# Shaping a minibinder for a SecDF P1 head subdomain-containing protein

The target, a SecDF P1 head subdomain-containing protein from Reichenbachiella sp., or possibly one domain of it: MRFYLSLLLFFYVPLATFAQKNADGLYLEVEEEQCYYSKLKLANTKTTVCVLDNPLIGAEEFVDVSPMEENELLGIRKFSILMSEEGKKKLAIMSKIYTGKNFAFVLDDEVVCVMEVKGEIKSGKFTVTEKFQNSSLKEVREKLKADYDF

The starting design, a 71-residue minibinder: SLSAYEKLAIGARMAHEGYSTEEVIEFLREAFKNSTEEEKKIVADFVADLLMSKEPTLNPDEDAILAYLSQ

The predicted pose of the binder on its target:
């Protein structure tokens, strides 16, 4: 009798650690000393990033990803997340409002990257880039394709 | 005359040799001043890549770059 209570608690705790708490999407980064919102790990680092509790643009607006493109002259690779028509409208509005702030791309409760918003993004595309020294974007792209069936 | 690829390669070499991003962009703007619209779109994509090669956290607007190159 007493052992099954300990066993249930033990099994319950591991299952709870697999639950995703933050929806995938593009979030506003909050650059405050104290985080009163969501504190998420920046992928491949020990650093955390403070983001709002809900995405500005949820992953339900992601409809495709572009092929990986490489620029051998400049030593970078990139791909773009392609938005639905609604996602395109949201991206244009939110990038205009938050010009000078940062967007955080959240996937599986981690911040994949933080991107500076330089102005209104009208293209319906959100591009992520890495230098050739890094190799994380291929895995991110494949994970998006698998998770959202592009 | 230089091909489009050779001009882009010079721009990339300038960036590697420590020319500022602004200097490289102005070189490319001048080198492609009389190019086709299609070539200017290729250059705008390359300038976006140049900016991201320096700071991958940027998300440059290619349409704004194309407008600048077309002045």
């Amino acid at each position: 009798m007493r052992f099954y209570l300990s066993l249930l608690l033990f099994f319950y705790v591991p299952l709870a650690t697999f639950a995703q708490k933050n929806a995938d999407g593009l979030y506003l980064e909050v650059e405050e000393e104290q985080c009163y919102y969501s504190k998420l790990k920046l992928a491949n680092t020990k650093t955390t990033v403070c983001v709002l509790d809900n995405p500005l643009i949820g992953a339900e607006e992601f409809v495709d990803v572009s092929p990986m493109e490489e620029n051998e002259l400049l030593g970078i690779r990139k791909f773009s997340i392609l938005m639905s028509e609604e996602g395109k409208k949201k991206l244009a509005i939110m990038s205009k409002i938050y010009t000078g702030k940062n967007f955080a791309f959240v996937l599986d409760d981690e911040v994949v990257c933080v991107m500076e918003v330089k102005g209104e993004i009208k293209s319906g595309k959100f591009t992520v880039t890495e230098k050739f020294q890094n190799s994380s974007l291929k895995e991110v792209r494949e994970k998006l394709k698998a998770d959202y069936d592009f | 005359s230089l091909s489009a690829y050779e001009k882009l390669a010079i721009g990339a070499r300038m960036a590697h040799e420590g020319y500022s991003t602004e200097e490289v962009i102005e070189f490319l703007r001048e080198a492609f001043k009389n190019s086709t619209e299609e070539e200017k779109k290729i250059v705008a994509d390359f300038v976006a890549d140049l900016l991201m090669s320096k700071e991958p956290t940027l998300n440059p607007d290619e349409d704004a770059i194309l407008a600048y190159l077309s002045q």

The site spans strands and loops. Binder Y5, A12, H16, F46 and L50 gather around the target's loop leucines, L73 and L74. Binder D45 and D49 form salt bridges with target K78, while binder M52 and N59 meet the target strand carrying F126, T127 and T129.

All structures and outcomes here are computed predictions, untested by experiment. Each trial makes two swaps in the template, meaning the best design so far.

## Trial 1

Problem: Should we worry that H16→L and L50→M might wreck binding?

Solution: Yes, binding is predicted to worsen greatly. In the template, H16 in helix 1 hydrogen-bonds to target L73's backbone, and L50 in helix 3 rests against target L74. The variant cannot be placed reliably, so its contacts are unknown.

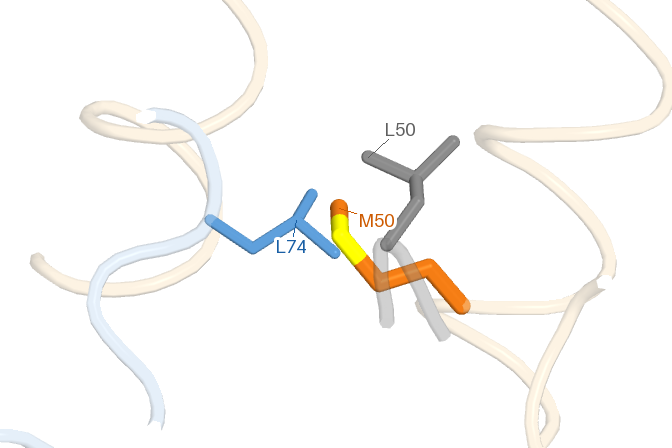
L50→M beside target L74, with the old side chain gray, the new one orange and the target blue. Each close-up shows one of several predicted models, with close polar atoms joined by dashes; the discussion ignores those that don't recur across predictions.

## Trial 2

Problem: With Y5→W and D49→W, would you call the result a stronger or weaker binder?

Solution: Much weaker, by prediction. The binder shifts, and position 5 leaves target L73. W49 gives up aspartate's hydrogen bond to target N71 and salt bridge to target K78, and only grazes the surface. Bulk seems a poor substitute for those polar bonds.

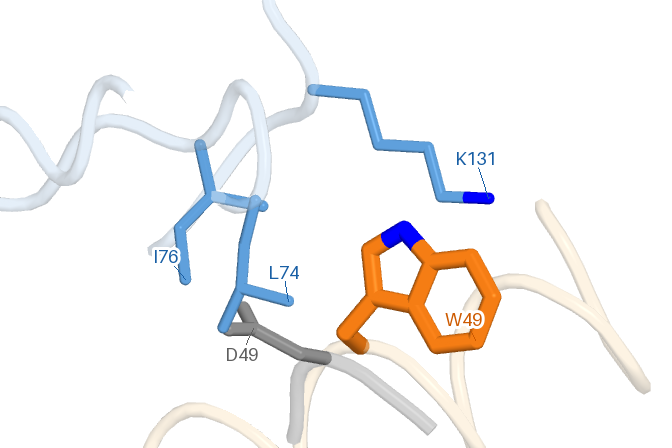
D49→W with target L74, I76 and K131, the old binder overlaid on the new pose.

## Trial 3

Problem: Would S53→L and L58→A tighten or loosen the grip?

Solution: Neither, the prediction suggests, so the template stays. In helix 3, L53 nestles against target L74, I76 and K131, which serine only brushes. Loop position 58 touches lightly before and after. A gain and a loss may cancel, or both swaps may matter little.

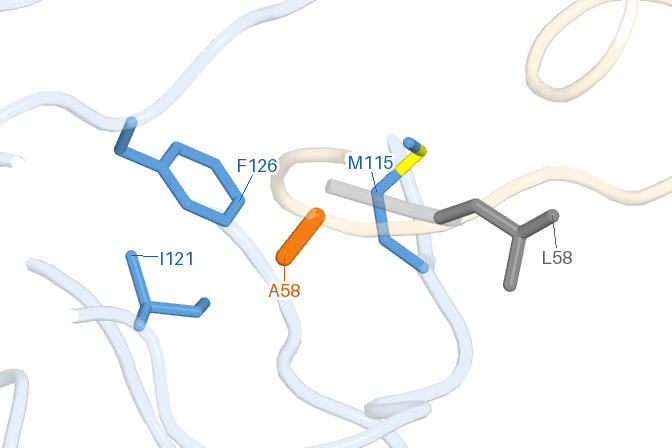
L58→A with target M115, I121 and F126, the old binder overlaid on the new pose.

## Trial 4

Problem: What binding outcome do you expect from S53→A and E62→N?

Solution: Predicted binding is comparable, and the template is unchanged. Like serine, A53 scarcely reaches target L74, I76 and K131. Position 62, in helix 4, has no lasting contact either way.

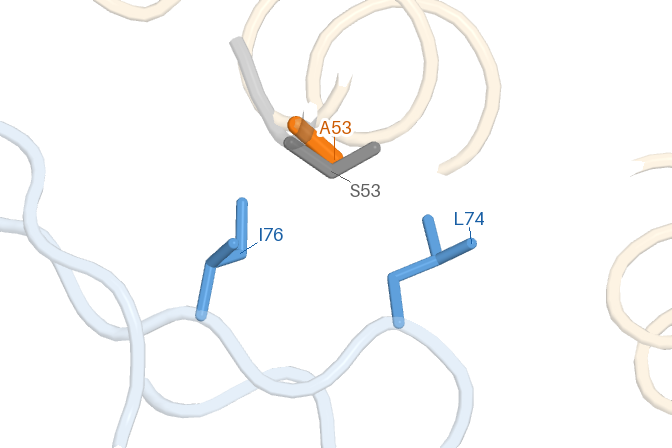
S53→A beside target L74 and I76.

## Trial 5

Problem: Does a variant with Y5→R and T57→I gain or lose affinity?

Solution: It gains a great deal of predicted affinity and becomes the template. R5 preserves the contact with target L73. In the binder's loop, T57 only skims target M115 and E116, whereas I57 leans on target K118, plausibly along lysine's hydrocarbon stem.

Binder P56 and N59 also gain hydrogen bonds to the backbones of target E116 and K125, respectively, and binder F46 reaches target N71. A better-seated loop may explain the gain, though neither swap is tested alone.

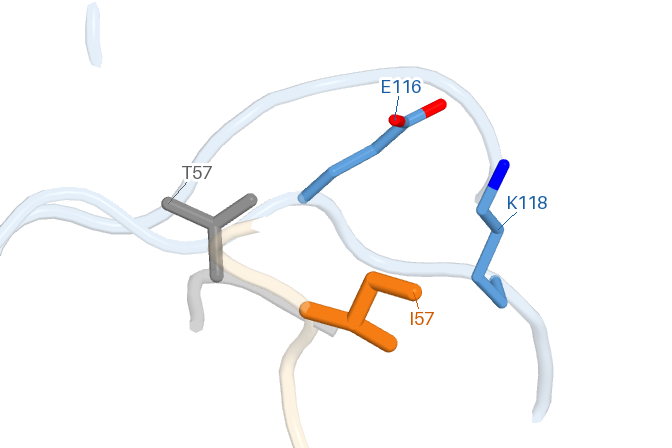
T57→I with target E116 and K118, the old binder overlaid on the new pose.

## Trial 6

Problem: How does a variant with P56→G and I57→E compare with the new template in affinity?

Solution: It is predicted to fall far short. The backbone hydrogen bond to target E116 and the packing against target K118 both disappear. Glycine may slacken a loop that proline holds in shape, and glutamate brings negative charge near the target's acidic E116.

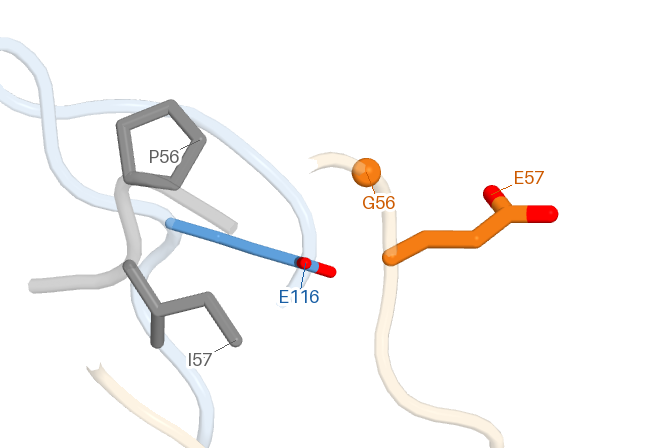
I57→E and P56→G with target E116, the old binder overlaid on the new pose.

## Trial 7

Problem: Is there reason to fear that R5→M and N59→H will spoil binding?

Solution: Yes, modelled binding worsens sharply. M5 hardly meets target L73. H59 still reaches target K125 and T127, but loses asparagine's bonds to their backbones and its packing against target I121 and F126. The ring may fit this strand poorly. A new salt bridge from binder E55 to target K118 does not rescue the variant.

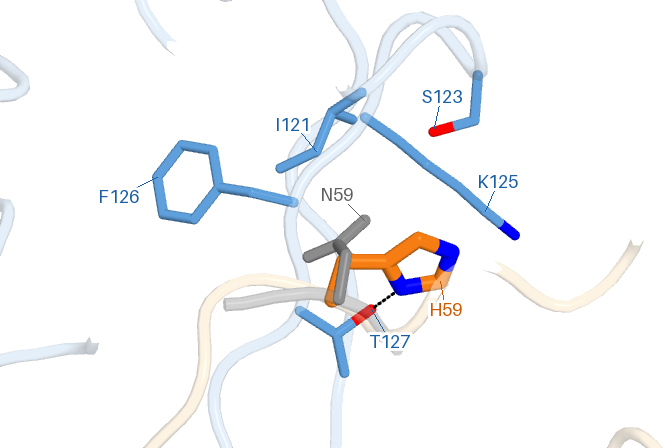
N59→H among target I121, S123, K125, F126 and T127.

## Trial 8

Problem: Would A12→E and L50→M make a stronger or weaker binder?

Solution: A far weaker one is predicted, with no dependable placement. The template's A12 and L50 lie against target L73 and L74, respectively. A charged glutamate probably suits this greasy loop badly, although methionine may share the blame.

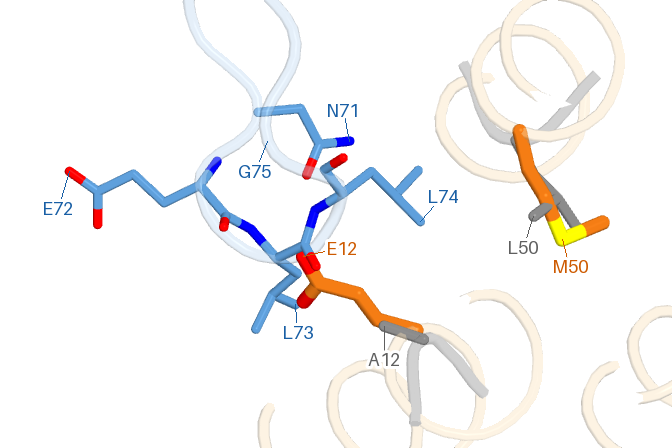
A12→E and L50→M overlaid on the template's pose, beside target N71 through G75.

## Trial 9

Problem: Do F46→M and E55→D tighten or loosen the hold on the target?

Solution: They loosen it greatly, as modelled. In helix 3, F46 covers target N71, L73 and L74, while M46 makes no stable contact. D55 trades glutamate's like-charge encounter with target E116 for a hydrogen bond to target T127. That looks helpful, making the lost aromatic ring the likelier cause.

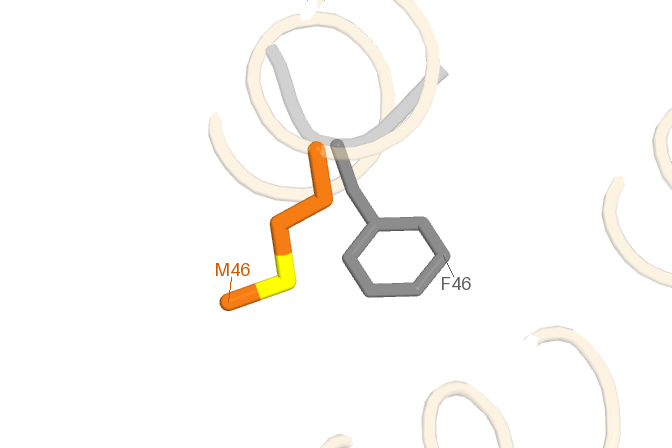
F46→M, the old binder overlaid on the new pose, with no target residue near enough to draw.

## Trial 10

Problem: What should we expect of D49→Y and P56→T relative to the template?

Solution: Binding is expected to be severely impaired, and no trustworthy arrangement emerges. Tyrosine cannot reproduce D49's salt bridge with target K78, and threonine may unsettle the loop where P56 bonds to target E116's backbone.

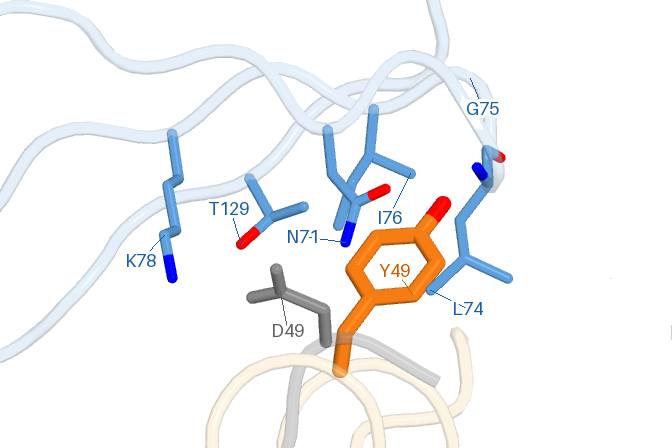
D49→Y overlaid on the template's pose, near target N71, I76 and K78.

## Trial 11

Problem: Is affinity gained or lost with F46→L and E55→A?

Solution: Much predicted affinity is lost, and the binder's position becomes uncertain. Alanine removes a negative charge near target E116, which ought to be harmless. Leucine is hydrophobic, but may lack the broad face that F46 offers target N71, L73 and L74.

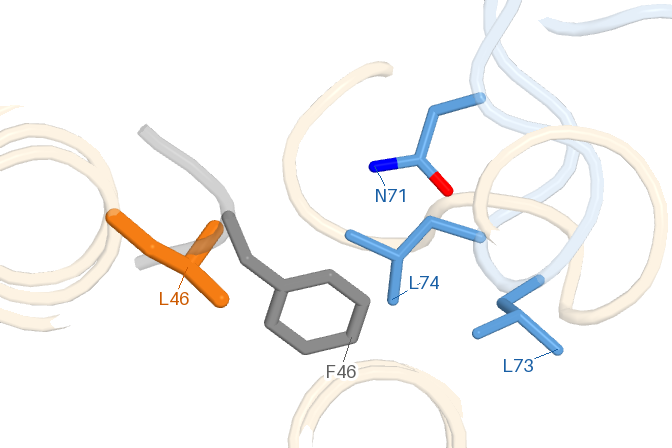
F46→L overlaid on the template's pose, beside target N71, L73 and L74.

## Trial 12

Problem: How does the affinity of a D45→K and S53→L variant measure up?

Solution: It outperforms the template in the prediction, and both swaps carry forward. L53 fits against target L74, I76 and K131, and binder H16 gains packing and a hydrogen bond to the backbone at target L74. K45 forfeits the salt bridge with target K78, so that bridge appears dispensable.

Filling the hydrophobic patch is a plausible explanation. Yet the same leucine brings no net gain in trial 3, so the partner swap or the template probably matters too.

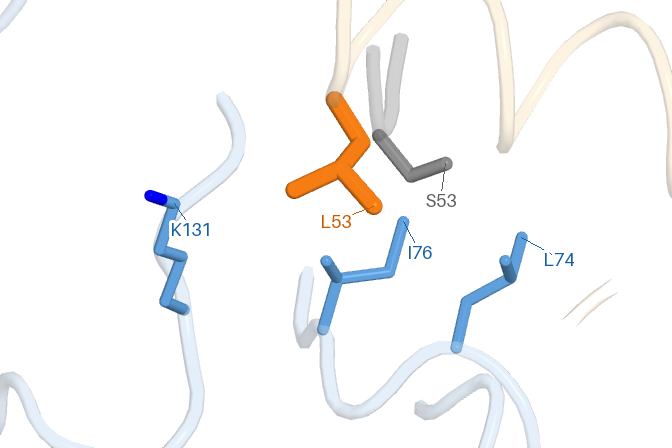
S53→L beside target L74, I76 and K131.

## Trial 13

Problem: Should M52→G and L58→I make us nervous about binding?

Solution: Yes, computed binding is far worse, with no convincing pose. In the current template, L58 sits among target F103, M115, I121 and F126 and shares a backbone hydrogen bond with target E116. Isoleucine's different branching may fit badly there. Glycine removes the side chain that meets target T127 and may also destabilize helix 3.

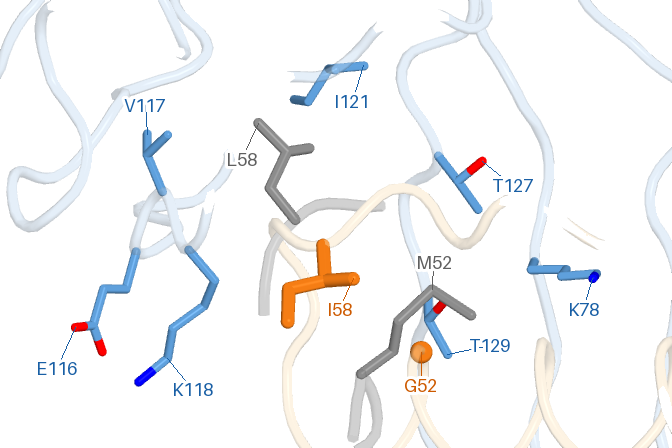
L58→I and M52→G, with target residues including E116, I121 and T127.

## Trial 14

Problem: Given A12→W and L50→V, is the binder stronger or weaker?

Solution: Far weaker in the prediction, which leaves its placement unresolved. Tryptophan may crowd target L73 where alanine fits, while the shorter valine may fail to reach target L74.

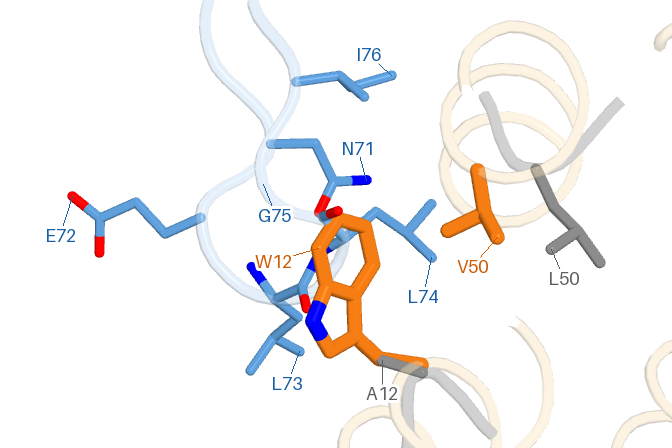
A12→W and L50→V overlaid on the template's pose, beside target N71 through I76.

## Trial 15

Problem: Will S1→G and N59→E tighten the grip or relax it?

Solution: Neither is predicted, and the template stands. Position 1 has no settled contact. E59 keeps the packing against target I121 and F126 and the bond to target T127's backbone, while exchanging a bond to target K125's backbone for a salt bridge with that lysine. The trade appears even.

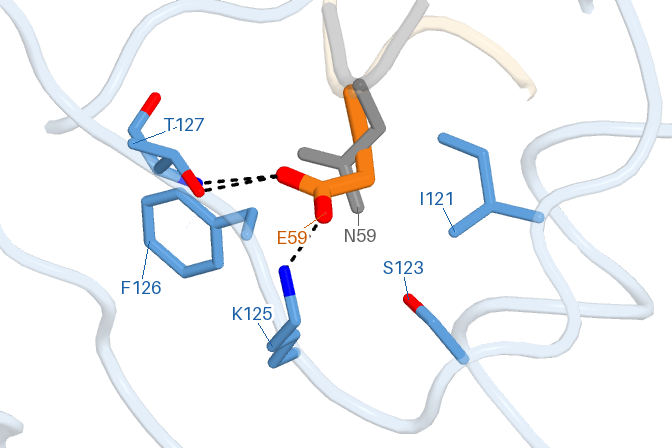
N59→E among target I121, S123, K125, F126 and T127.

## Trial 16

Problem: What is your forecast for F46→K and L58→A?

Solution: Predicted binding is heavily impaired, without a reliable pose. Lysine puts a charge where phenylalanine meets target L73 and L74, and alanine probably leaves the hydrophobic patch around target M115 and F126 unfilled. Either could be responsible.

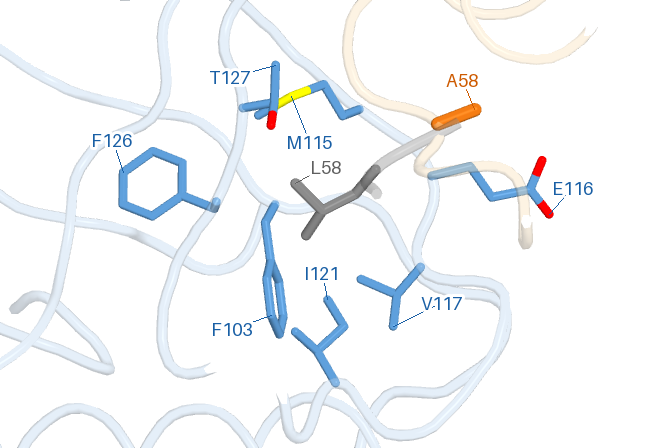
L58→A overlaid on the template's pose, near target F103, M115, I121 and F126.

## Trial 17

Problem: Do A15→Y and P56→H add affinity or cost it?

Solution: They cost predicted affinity and are set aside. In helix 1, Y15 adds contact with target L74, but neighbouring binder H16 loses its hydrogen bond to that residue's backbone. H56 retains the backbone bond with target E116. Tyrosine may disturb its neighbour, or the loop may miss proline's rigidity.

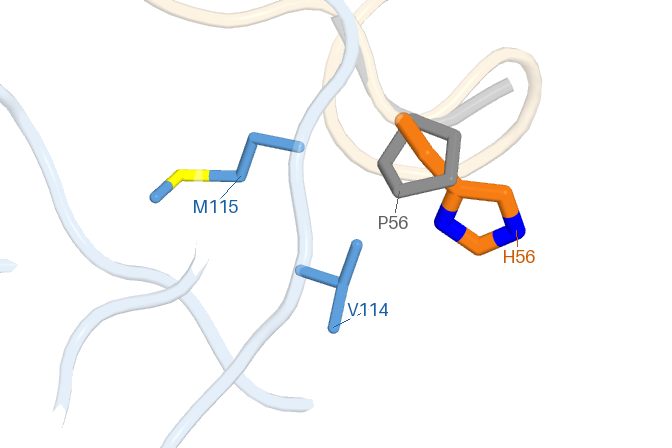
P56→H beside target V114 and M115.

## What this target wants

The best design comes from trial 12, carries Y5→R, D45→K, S53→L and T57→I, and is predicted to bind far better than the start: SLSAREKLAIGARMAHEGYSTEEVIEFLREAFKNSTEEEKKIVAKFVADLLMLKEPILNPDEDAILAYLSQ

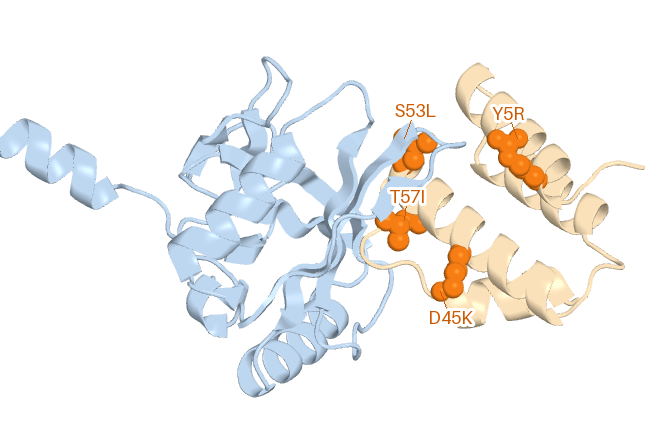
The final complex, with the target pale blue, the binder pale orange and side chains that differ from the start as orange spheres.

The predictions favor a close, largely hydrophobic fit around target L73 and L74. The binder supplies a small A12, a hydrogen-bonding H16, an aromatic F46 and leucines at 50 and 53, the latter also reaching target I76 and K131. Alongside, they favor aspartate at binder position 49 to pair with target N71 and K78, while an acid at binder position 45 seems optional.

Along the target's strands, they favor binder M52 against target T127 and a well-seated binder loop. There, P56 and L58 bond to target E116's backbone, I57 lies against target K118, and L58 fills the patch around target F126. Binder position 59 accepts asparagine or glutamate, both of which reach target T127's backbone.

Because the swaps come in pairs, blame for any single one is an inference. Still, the predictions argue against charge or bulk at binder position 12, aromatic rings at 49, glycine at 52 or 56, an acid at 57, histidine at 59, and replacing F46, L50 or the fully seated L58, even with another hydrophobic residue.